Student: A glutamate on the helices of this DUF5082 domain-containing protein lies just where the nanobody's CDR1 and CDR2 meet. Here are the sequences, each numbered sequentially rather than by an antibody scheme.

Target: MKELNTLKSMQETLQKMQGRRHELRSALNIIKGGTQKKFTLHAGDIKFDLCGEMDRGYTYNMKECYNMVKLGLIKGLDKQIDEMEDAIALQKADIILEMQAIQASLNK

Starting nanobody: QVQLVESGGGLVRTGGSLRLSCAASGSISDIFYTKWYRQAPGLQREWIATILRSGYAIYASSVEGRFTGSRENEETVYLYLNNLEPEDTAVYYCEVYDKSDKRNYWGQGTQVTVSS

This is the structural model for those sequences.
Amino acid sequence: MKELNTLKSMQETLQKMQGRRHELRSALNIIKGGTQKKFTLHAGDIKFDLCGEMDRGYTYNMKECYNMVKLGLIKGLDKQIDEMEDAIALQKADIILEMQAIQASLNK
Amino acid sequence: QVQLVESGGGLVRTGGSLRLSCAASGSISDIFYTKWYRQAPGLQREWIATILRSGYAIYASSVEGRFTGSRENEETVYLYLNNLEPEDTAVYYCEVYDKSDKRNYWGQGTQVTVSS
């Protein structure tokens, strides 16, 4: 039964990785797709909004800061998604090897 | 042929803390993940943590909230063990995956003993 407990642990790890990838992809889609037009940032006790829209009072000068933060988030999320894709692929390969090892031990 | 060494084990009282390290040398140059395992006498080897290059970490439920993995540099990964209990007594092993040669490496283990 120890091989089945190991396989269960590997599958739980894979599920956590896939869940994290989903979270990262969802955040990326929101940021790239533009459905969220504003980021709220906290710098200690200071809260400020970065808005990509103009002519709504004094948010005009924050448009360039909004664009730079958006680009940084996209780049960072893309990198973390790529890492998670590689981690998922490696975990799947390890699960397959473990299943093959269990099958071999049963055919003895 | 061992290029991966665990250290930092020892004897500690219940509620104590230890810092384990997993140090790589030689041809291990591009660590993609580090996994930690432990094995108590008479029991199966148990996976306890996976730490990715970016620092993203996944923990087994038995240690979540008590253990923390950290990558301090390109050659060394730490596992901080907090609020230790006698059931944490085991030999702790690290495994790394080196992306440059696509190989897994194992250490020989470090003993952790938690007394009541």

Tutor: That is the target's Glu83. All structures and effects here come from computation, not experiment.

Student: Judge Leu52Phe with Arg53Lys, in the binder's CDR2: does binding drop?

Tutor: Yes, it is predicted to drop sharply. Leu52 rests on the target's Glu83, Met84 and Ala87, and Arg53 makes a backbone hydrogen bond to Glu83. The candidate has no reliable pose to explain the loss.

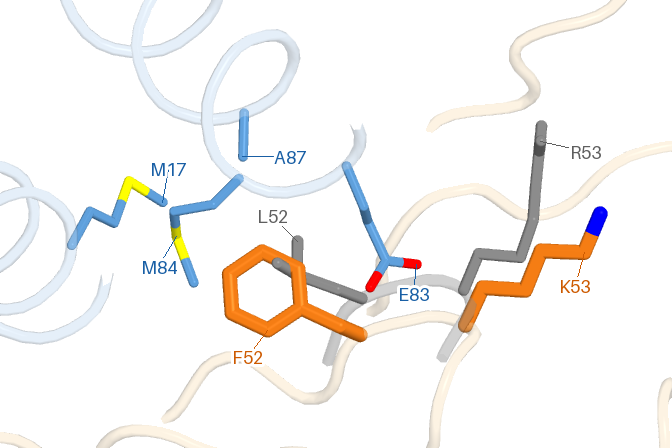
Leu52Phe and Arg53Lys near target Glu83 and Met84, with old side chains gray, new ones orange and target residues blue. Dashes in these pictures mark polar contacts in a single prediction; the discussion ignores those that don't recur across predictions.

Student: Describe Leu52Phe, Tyr56Arg and Tyr97Leu.

Tutor: Decline, a large predicted one. CDR2's Tyr56 lies against target Arg20 and Met84, and CDR3's Tyr97 against Leu90. The new arginine might repel Arg20, but no dependable pose emerges.

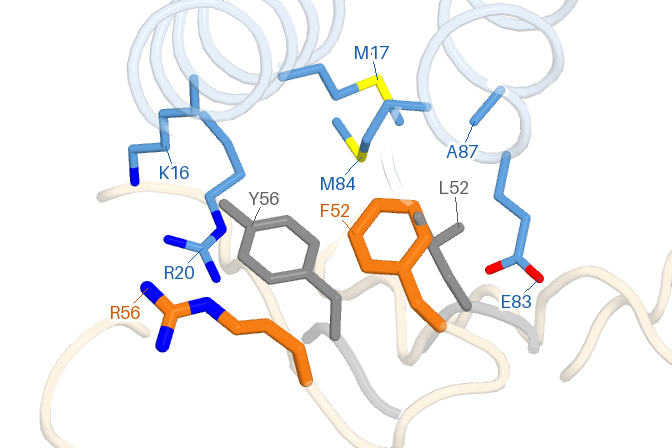
Leu52Phe and Tyr56Arg near target Arg20 and Met84.

Student: How do Leu52Met and Ser54Gly affect recognition?

Tutor: Predicted recognition suffers. In CDR2, Ser54 hydrogen-bonds to target Glu83 through both backbone and hydroxyl. Glycine removes the hydroxyl and methionine is more flexible than leucine, though the placement is too uncertain to blame either.

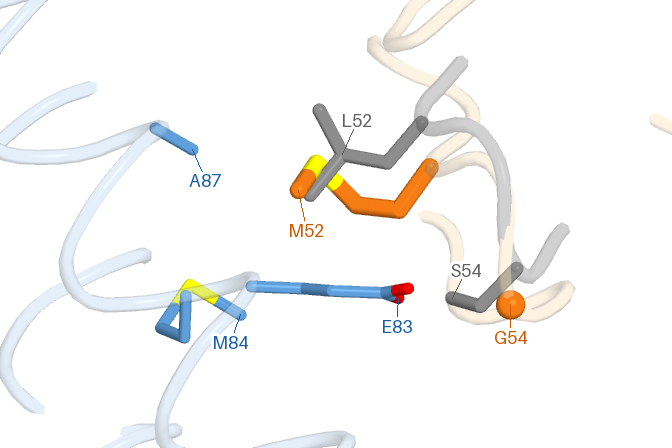
Leu52Met and Ser54Gly near target Glu83 and Met84.

Student: Does binding drop with Phe32Leu and Tyr33Asn in CDR1, plus Arg53Lys?

Tutor: No, it holds about steady in the model, and the baseline stays. Leu32 keeps the phenylalanine's contacts with target Asp86, Ala87 and Leu90 but leaves Glu83, while Asn33 only grazes Leu90. Lys53 leans on Glu83, and Ser54 trades its hydrogen bonds for contact with Gln80.

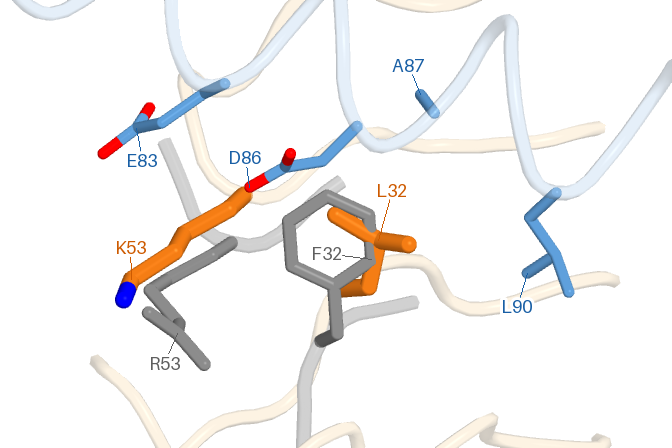
Phe32Leu and Arg53Lys near target Glu83, Asp86 and Leu90.

Student: A verdict on Phe32Arg, Arg53Asn and Tyr56Glu?

Tutor: Decline, predicted to be steep, with no trustworthy pose. Charges replace rings that cover target Ala87, Leu90 and Met84, so lost hydrophobic packing is a plausible cause.

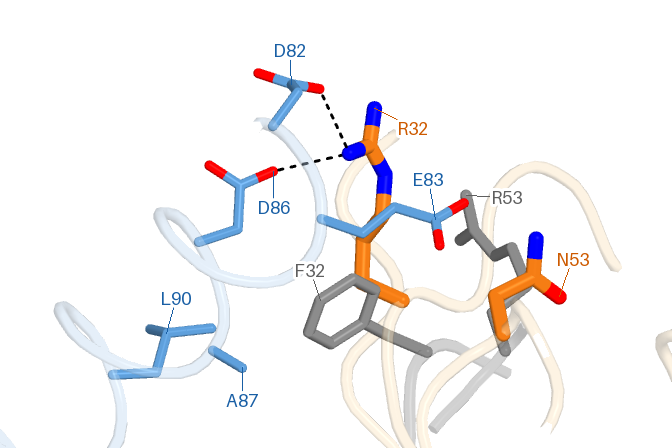
Phe32Arg and Arg53Asn near target Glu83, Ala87 and Leu90.

Student: Help me understand the effect of Phe32Leu with Tyr56Trp.

Tutor: Predicted recognition improves, and this becomes the baseline. Trp56 retains target Arg20 and Met84 and adds Lys16 and Met17; its broad ring probably suits the long hydrocarbon portions of those side chains. Leu32 gives up Leu90. Binder residues 53 and 54 lose their backbone bonds to Glu83, but Arg53 now forms a salt bridge with it. Neither replacement is tested alone.

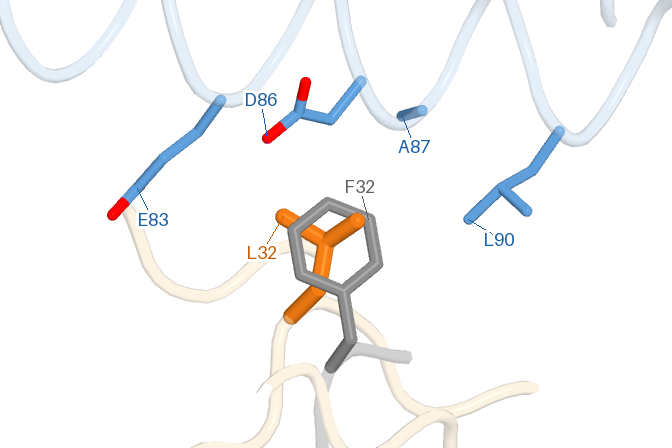
Phe32Leu near target Glu83, Asp86, Ala87 and Leu90.

Student: Judge Ser29Thr in CDR1 with Tyr97Arg: does binding drop?

Tutor: Yes, the prediction drops. Position 29 has no stable contact either way, and Arg97 lies on target Leu90 like the tyrosine, without a charged partner. Ser54 regains hydrogen bonds to Glu83, but Leu32 leaves Ala87 and Arg53 no longer packs against Glu83.

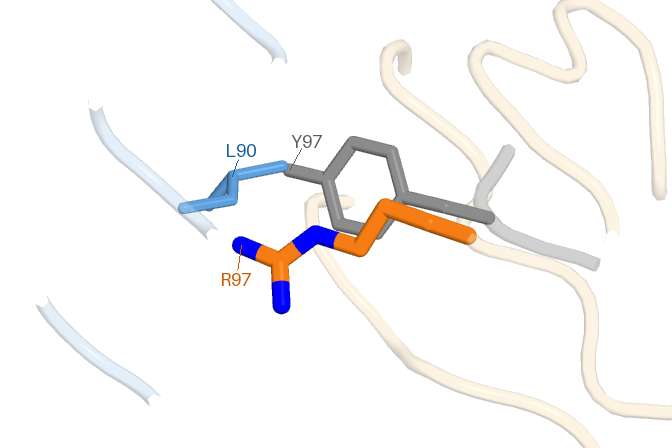
Tyr97Arg beside target Leu90.

Student: Sum up Tyr33His with Lys99Pro.

Tutor: A large predicted decline. His33 skims target Leu90, as the baseline's tyrosine does. In CDR3, Pro99 cannot keep the lysine's salt bridge to Asp86, which seems the likelier cause, and Leu32 also slips off Ala87.

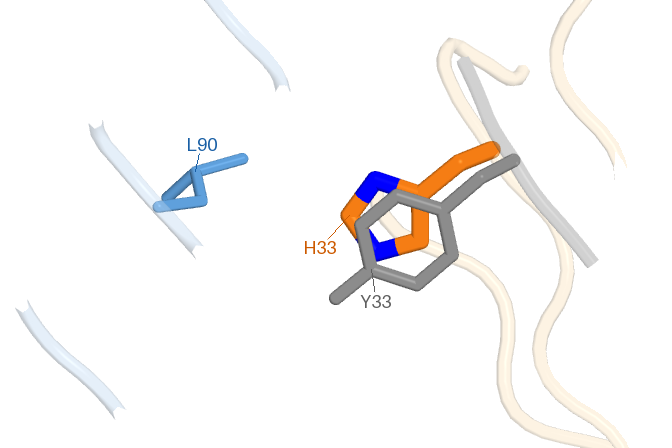
Tyr33His beside target Leu90.

Student: What do Ser54Thr and Lys99Pro do to recognition?

Tutor: It suffers badly in the model, leaving no credible pose. Threonine adds a branch where Ser54 meets target Gln80, and proline again removes the charge facing Asp86.

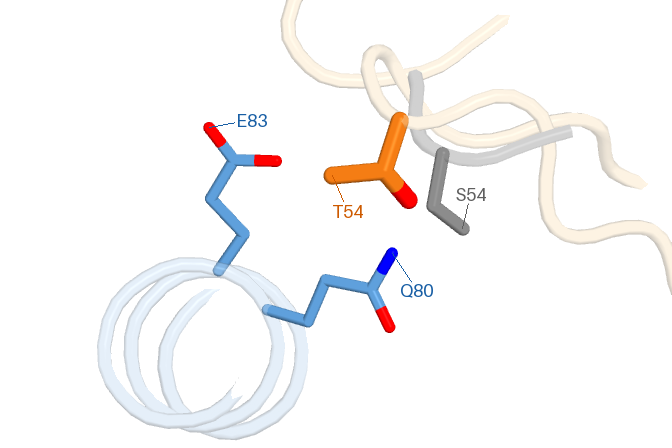
Ser54Thr near target Gln80 and Glu83.

Student: Does binding drop with Leu32Gly and Tyr97Ala?

Tutor: Yes, it is expected to. Position 32 loses target Glu83, Asp86 and Ala87, and both small residues merely brush Leu90. Arg53 loses its salt bridge too. New hydrogen bonds, including binder Tyr33 to Asp94, apparently cannot compensate.

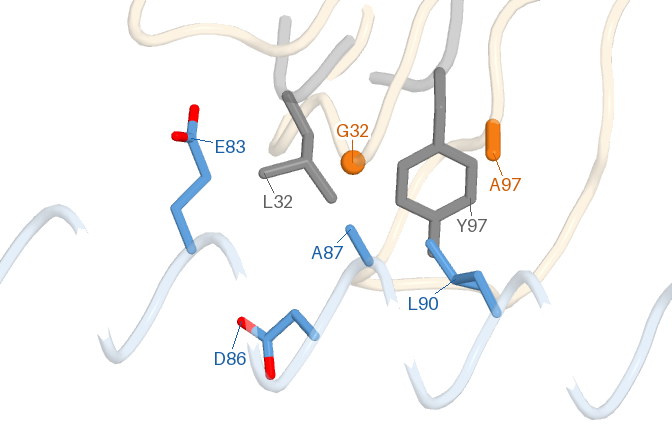
Leu32Gly and Tyr97Ala near target Asp86, Ala87 and Leu90.

Student: A verdict on Leu32Ile, Lys35Asn and Trp56Tyr?

Tutor: Decline, and a severe one by prediction. Asparagine may be too short for the hydrogen bond from CDR1's Lys35 to target Gln91, isoleucine reshapes position 32, and tyrosine offers Met17 less surface. Without a convincing pose, these remain guesses.

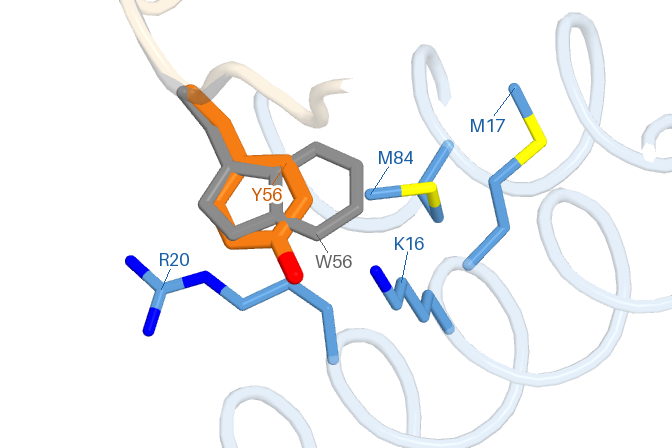
Trp56Tyr, overlaid on the earlier design's pose, near target Lys16, Met17, Arg20 and Met84.

Student: How is recognition affected by Leu52Phe, Tyr97Arg and, in CDR3, Asn104Ser?

Tutor: It is predicted to improve, so all three enter the baseline. Phe52 leaves target Ala87 to span Met17 and Met84, whose flexible side chains suit aromatic rings. Arg97 keeps Leu90 and now forms a salt bridge with Asp94. Binder Tyr33 picks up Ala87 and Lys102 reaches Leu90, while position 104 still has no lasting contact. Phe52 and Arg97 each appear in earlier losing candidates, so context seems to matter.

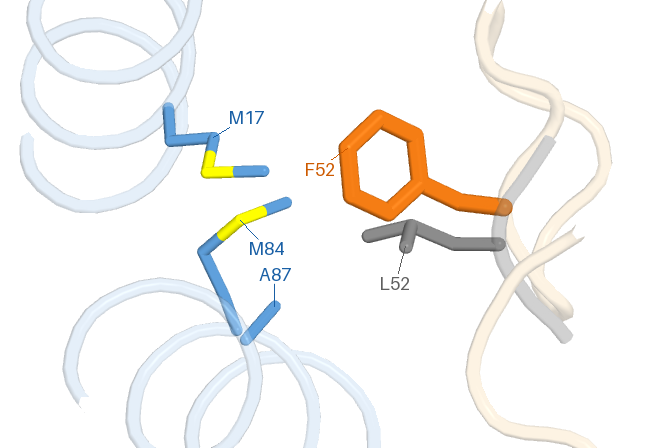
Leu52Phe near target Met17, Met84 and Ala87.

Student: Judge Leu32Gln with Lys102Leu in CDR3: does binding drop?

Tutor: Yes, steeply in the prediction. Glutamine puts a polar group by target Ala87, and leucine removes a positive charge from a loop facing acidic residues. Either could matter, but the pose is unresolved.

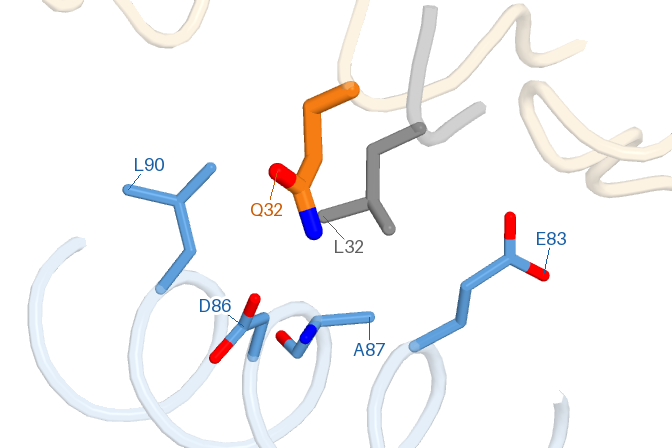
Leu32Gln near target Glu83, Asp86 and Ala87.

Student: Describe Tyr33Ile with Arg97Asn briefly.

Tutor: A predicted decline. Ile33 keeps target Ala87 and Asn97 keeps Leu90, but the neutral amide forfeits the Asp94 salt bridge. Binder Lys35 takes over that pairing, seemingly not enough, as Lys102 leaves Leu90 and Ile58 leaves Thr13.

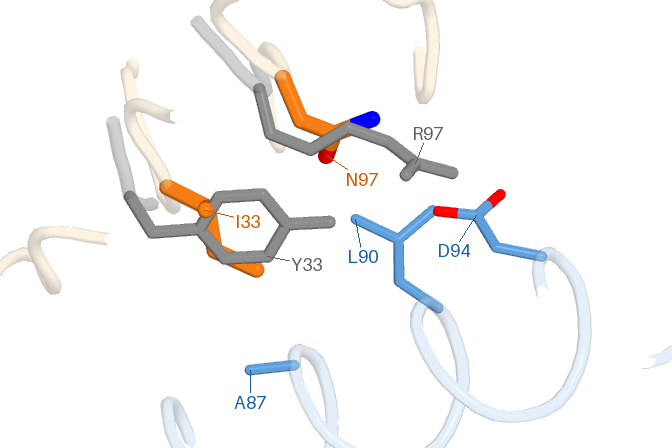
Tyr33Ile and Arg97Asn near target Ala87, Leu90 and Asp94.

Student: I wonder how Tyr33Glu, Arg53Pro and Ser54His affect recognition.

Tutor: Modelled recognition suffers greatly. Glu33 hardly reaches target Ala87 and brings negative charge to an acidic helix. His54 keeps Gln80, while Pro53 touches Glu83 without a salt bridge. Binder Lys99 switches to Glu83, abandoning Asp86.

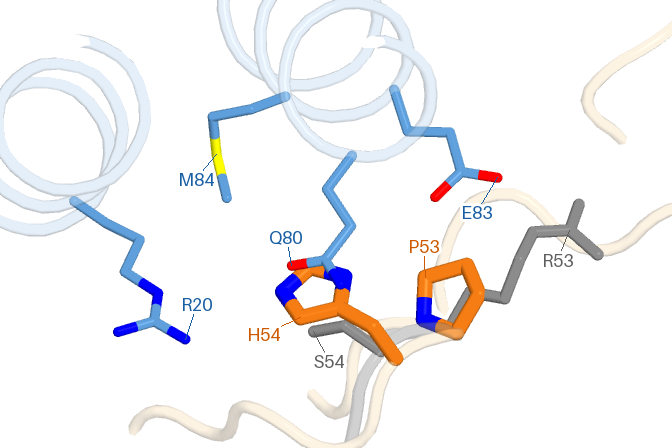
Ser54His and Arg53Pro near target Gln80 and Glu83.

Student: Does binding drop with Phe52Trp and Lys99Ser?

Tutor: Yes, the computed drop is large. Trp52 keeps target Met17 but swaps Met84 for Ala87. Ser99 loses the Asp86 salt bridge, and Leu32 lets go of Asp86 too. Every candidate lacking Lys99 fares badly, though each carries another replacement.

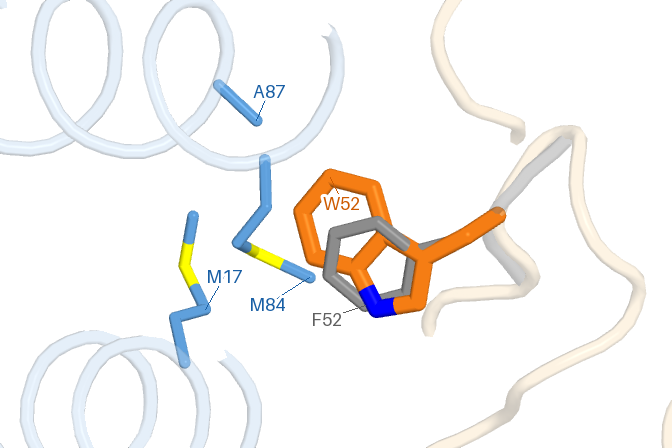
Phe52Trp near target Met17, Met84 and Ala87.

Student: A verdict on Tyr33Leu, Arg53Lys and Trp56Tyr?

Tutor: Decline, the model says. Tyr56 holds only target Arg20, losing Lys16 and both methionines. Lys53 meets Glu83 without a salt bridge, and Leu33 just grazes Met17 and Ala87. A backbone bond from binder Tyr59 to Lys16 seems insufficient compensation.

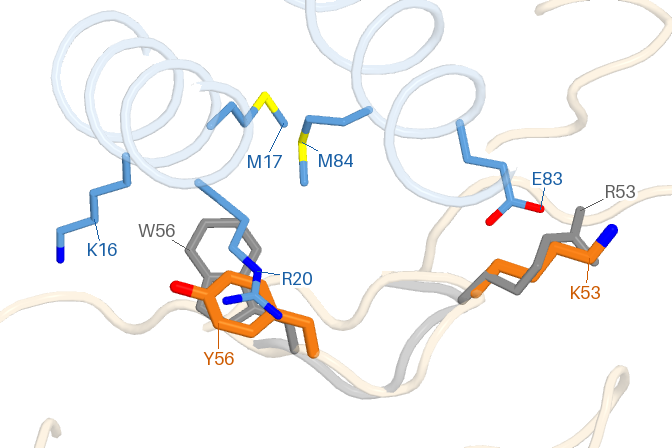
Trp56Tyr and Arg53Lys near target Met17, Arg20, Glu83 and Met84.

Student: And recognition with Phe52Leu, Arg97Lys and Lys102Glu?

Tutor: It is predicted to suffer heavily. Leu52 keeps target Met84 but loses Met17, and Arg53's salt bridge to Glu83 disappears. Lys97 preserves both Leu90 and the Asp94 pairing. Glu102 still touches Leu90, but may be repelled by the surrounding acids.

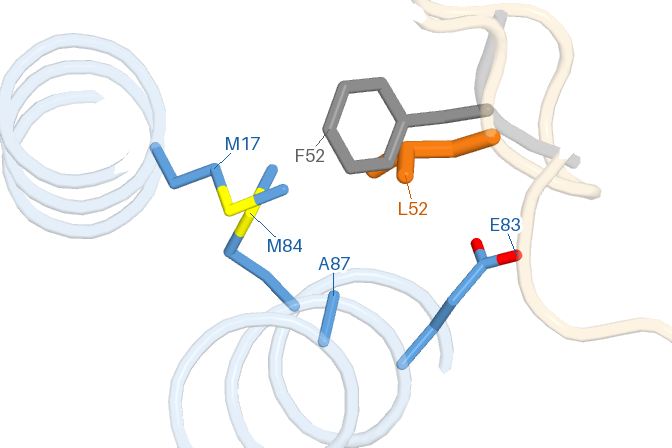
Phe52Leu near target Met17, Glu83 and Met84.

Student: Which design comes out best overall?

Tutor: The baseline carrying Phe32Leu, Leu52Phe, Tyr56Trp, Tyr97Arg and Asn104Ser. It is predicted to bind far better than the start, with moderate confidence in its interface.

Final nanobody: QVQLVESGGGLVRTGGSLRLSCAASGSISDILYTKWYRQAPGLQREWIATIFRSGWAIYASSVEGRFTGSRENEETVYLYLNNLEPEDTAVYYCEVRDKSDKRSYWGQGTQVTVSS

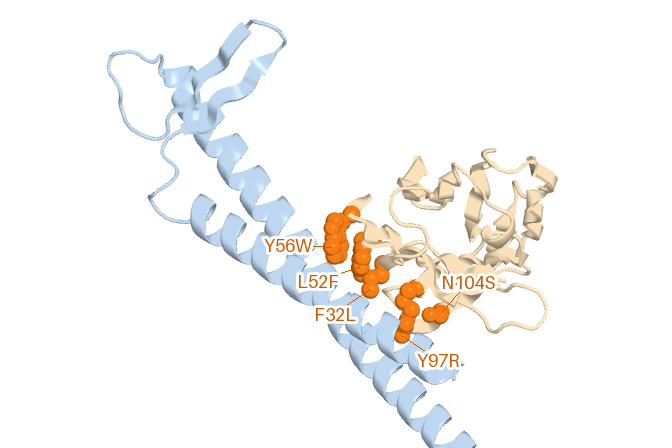
The final complex, with the target pale blue, the binder pale orange and side chains differing from the start as orange spheres.

Student: So what does this target want from a binder?

Tutor: The predictions favor aromatic cover for its methionines and positive partners for its acids. Binder Phe52 and Trp56 share target Met17 and Met84, with the tryptophan extending to Lys16 and Arg20. Arg53, Lys99 and Arg97 pair with target Glu83, Asp86 and Asp94, respectively. Binder Leu32 and Tyr33 cover Ala87, Lys35 hydrogen-bonds to Gln91, and the long side chains at 97 and 102 lie over Leu90.

The predictions disfavor removing those positive charges, adding acids at 33, 56 or 102, shrinking Trp56, and putting glycine or a polar residue at 32. Because the replacements come in groups, the evidence is firmer for these combinations than for any single residue.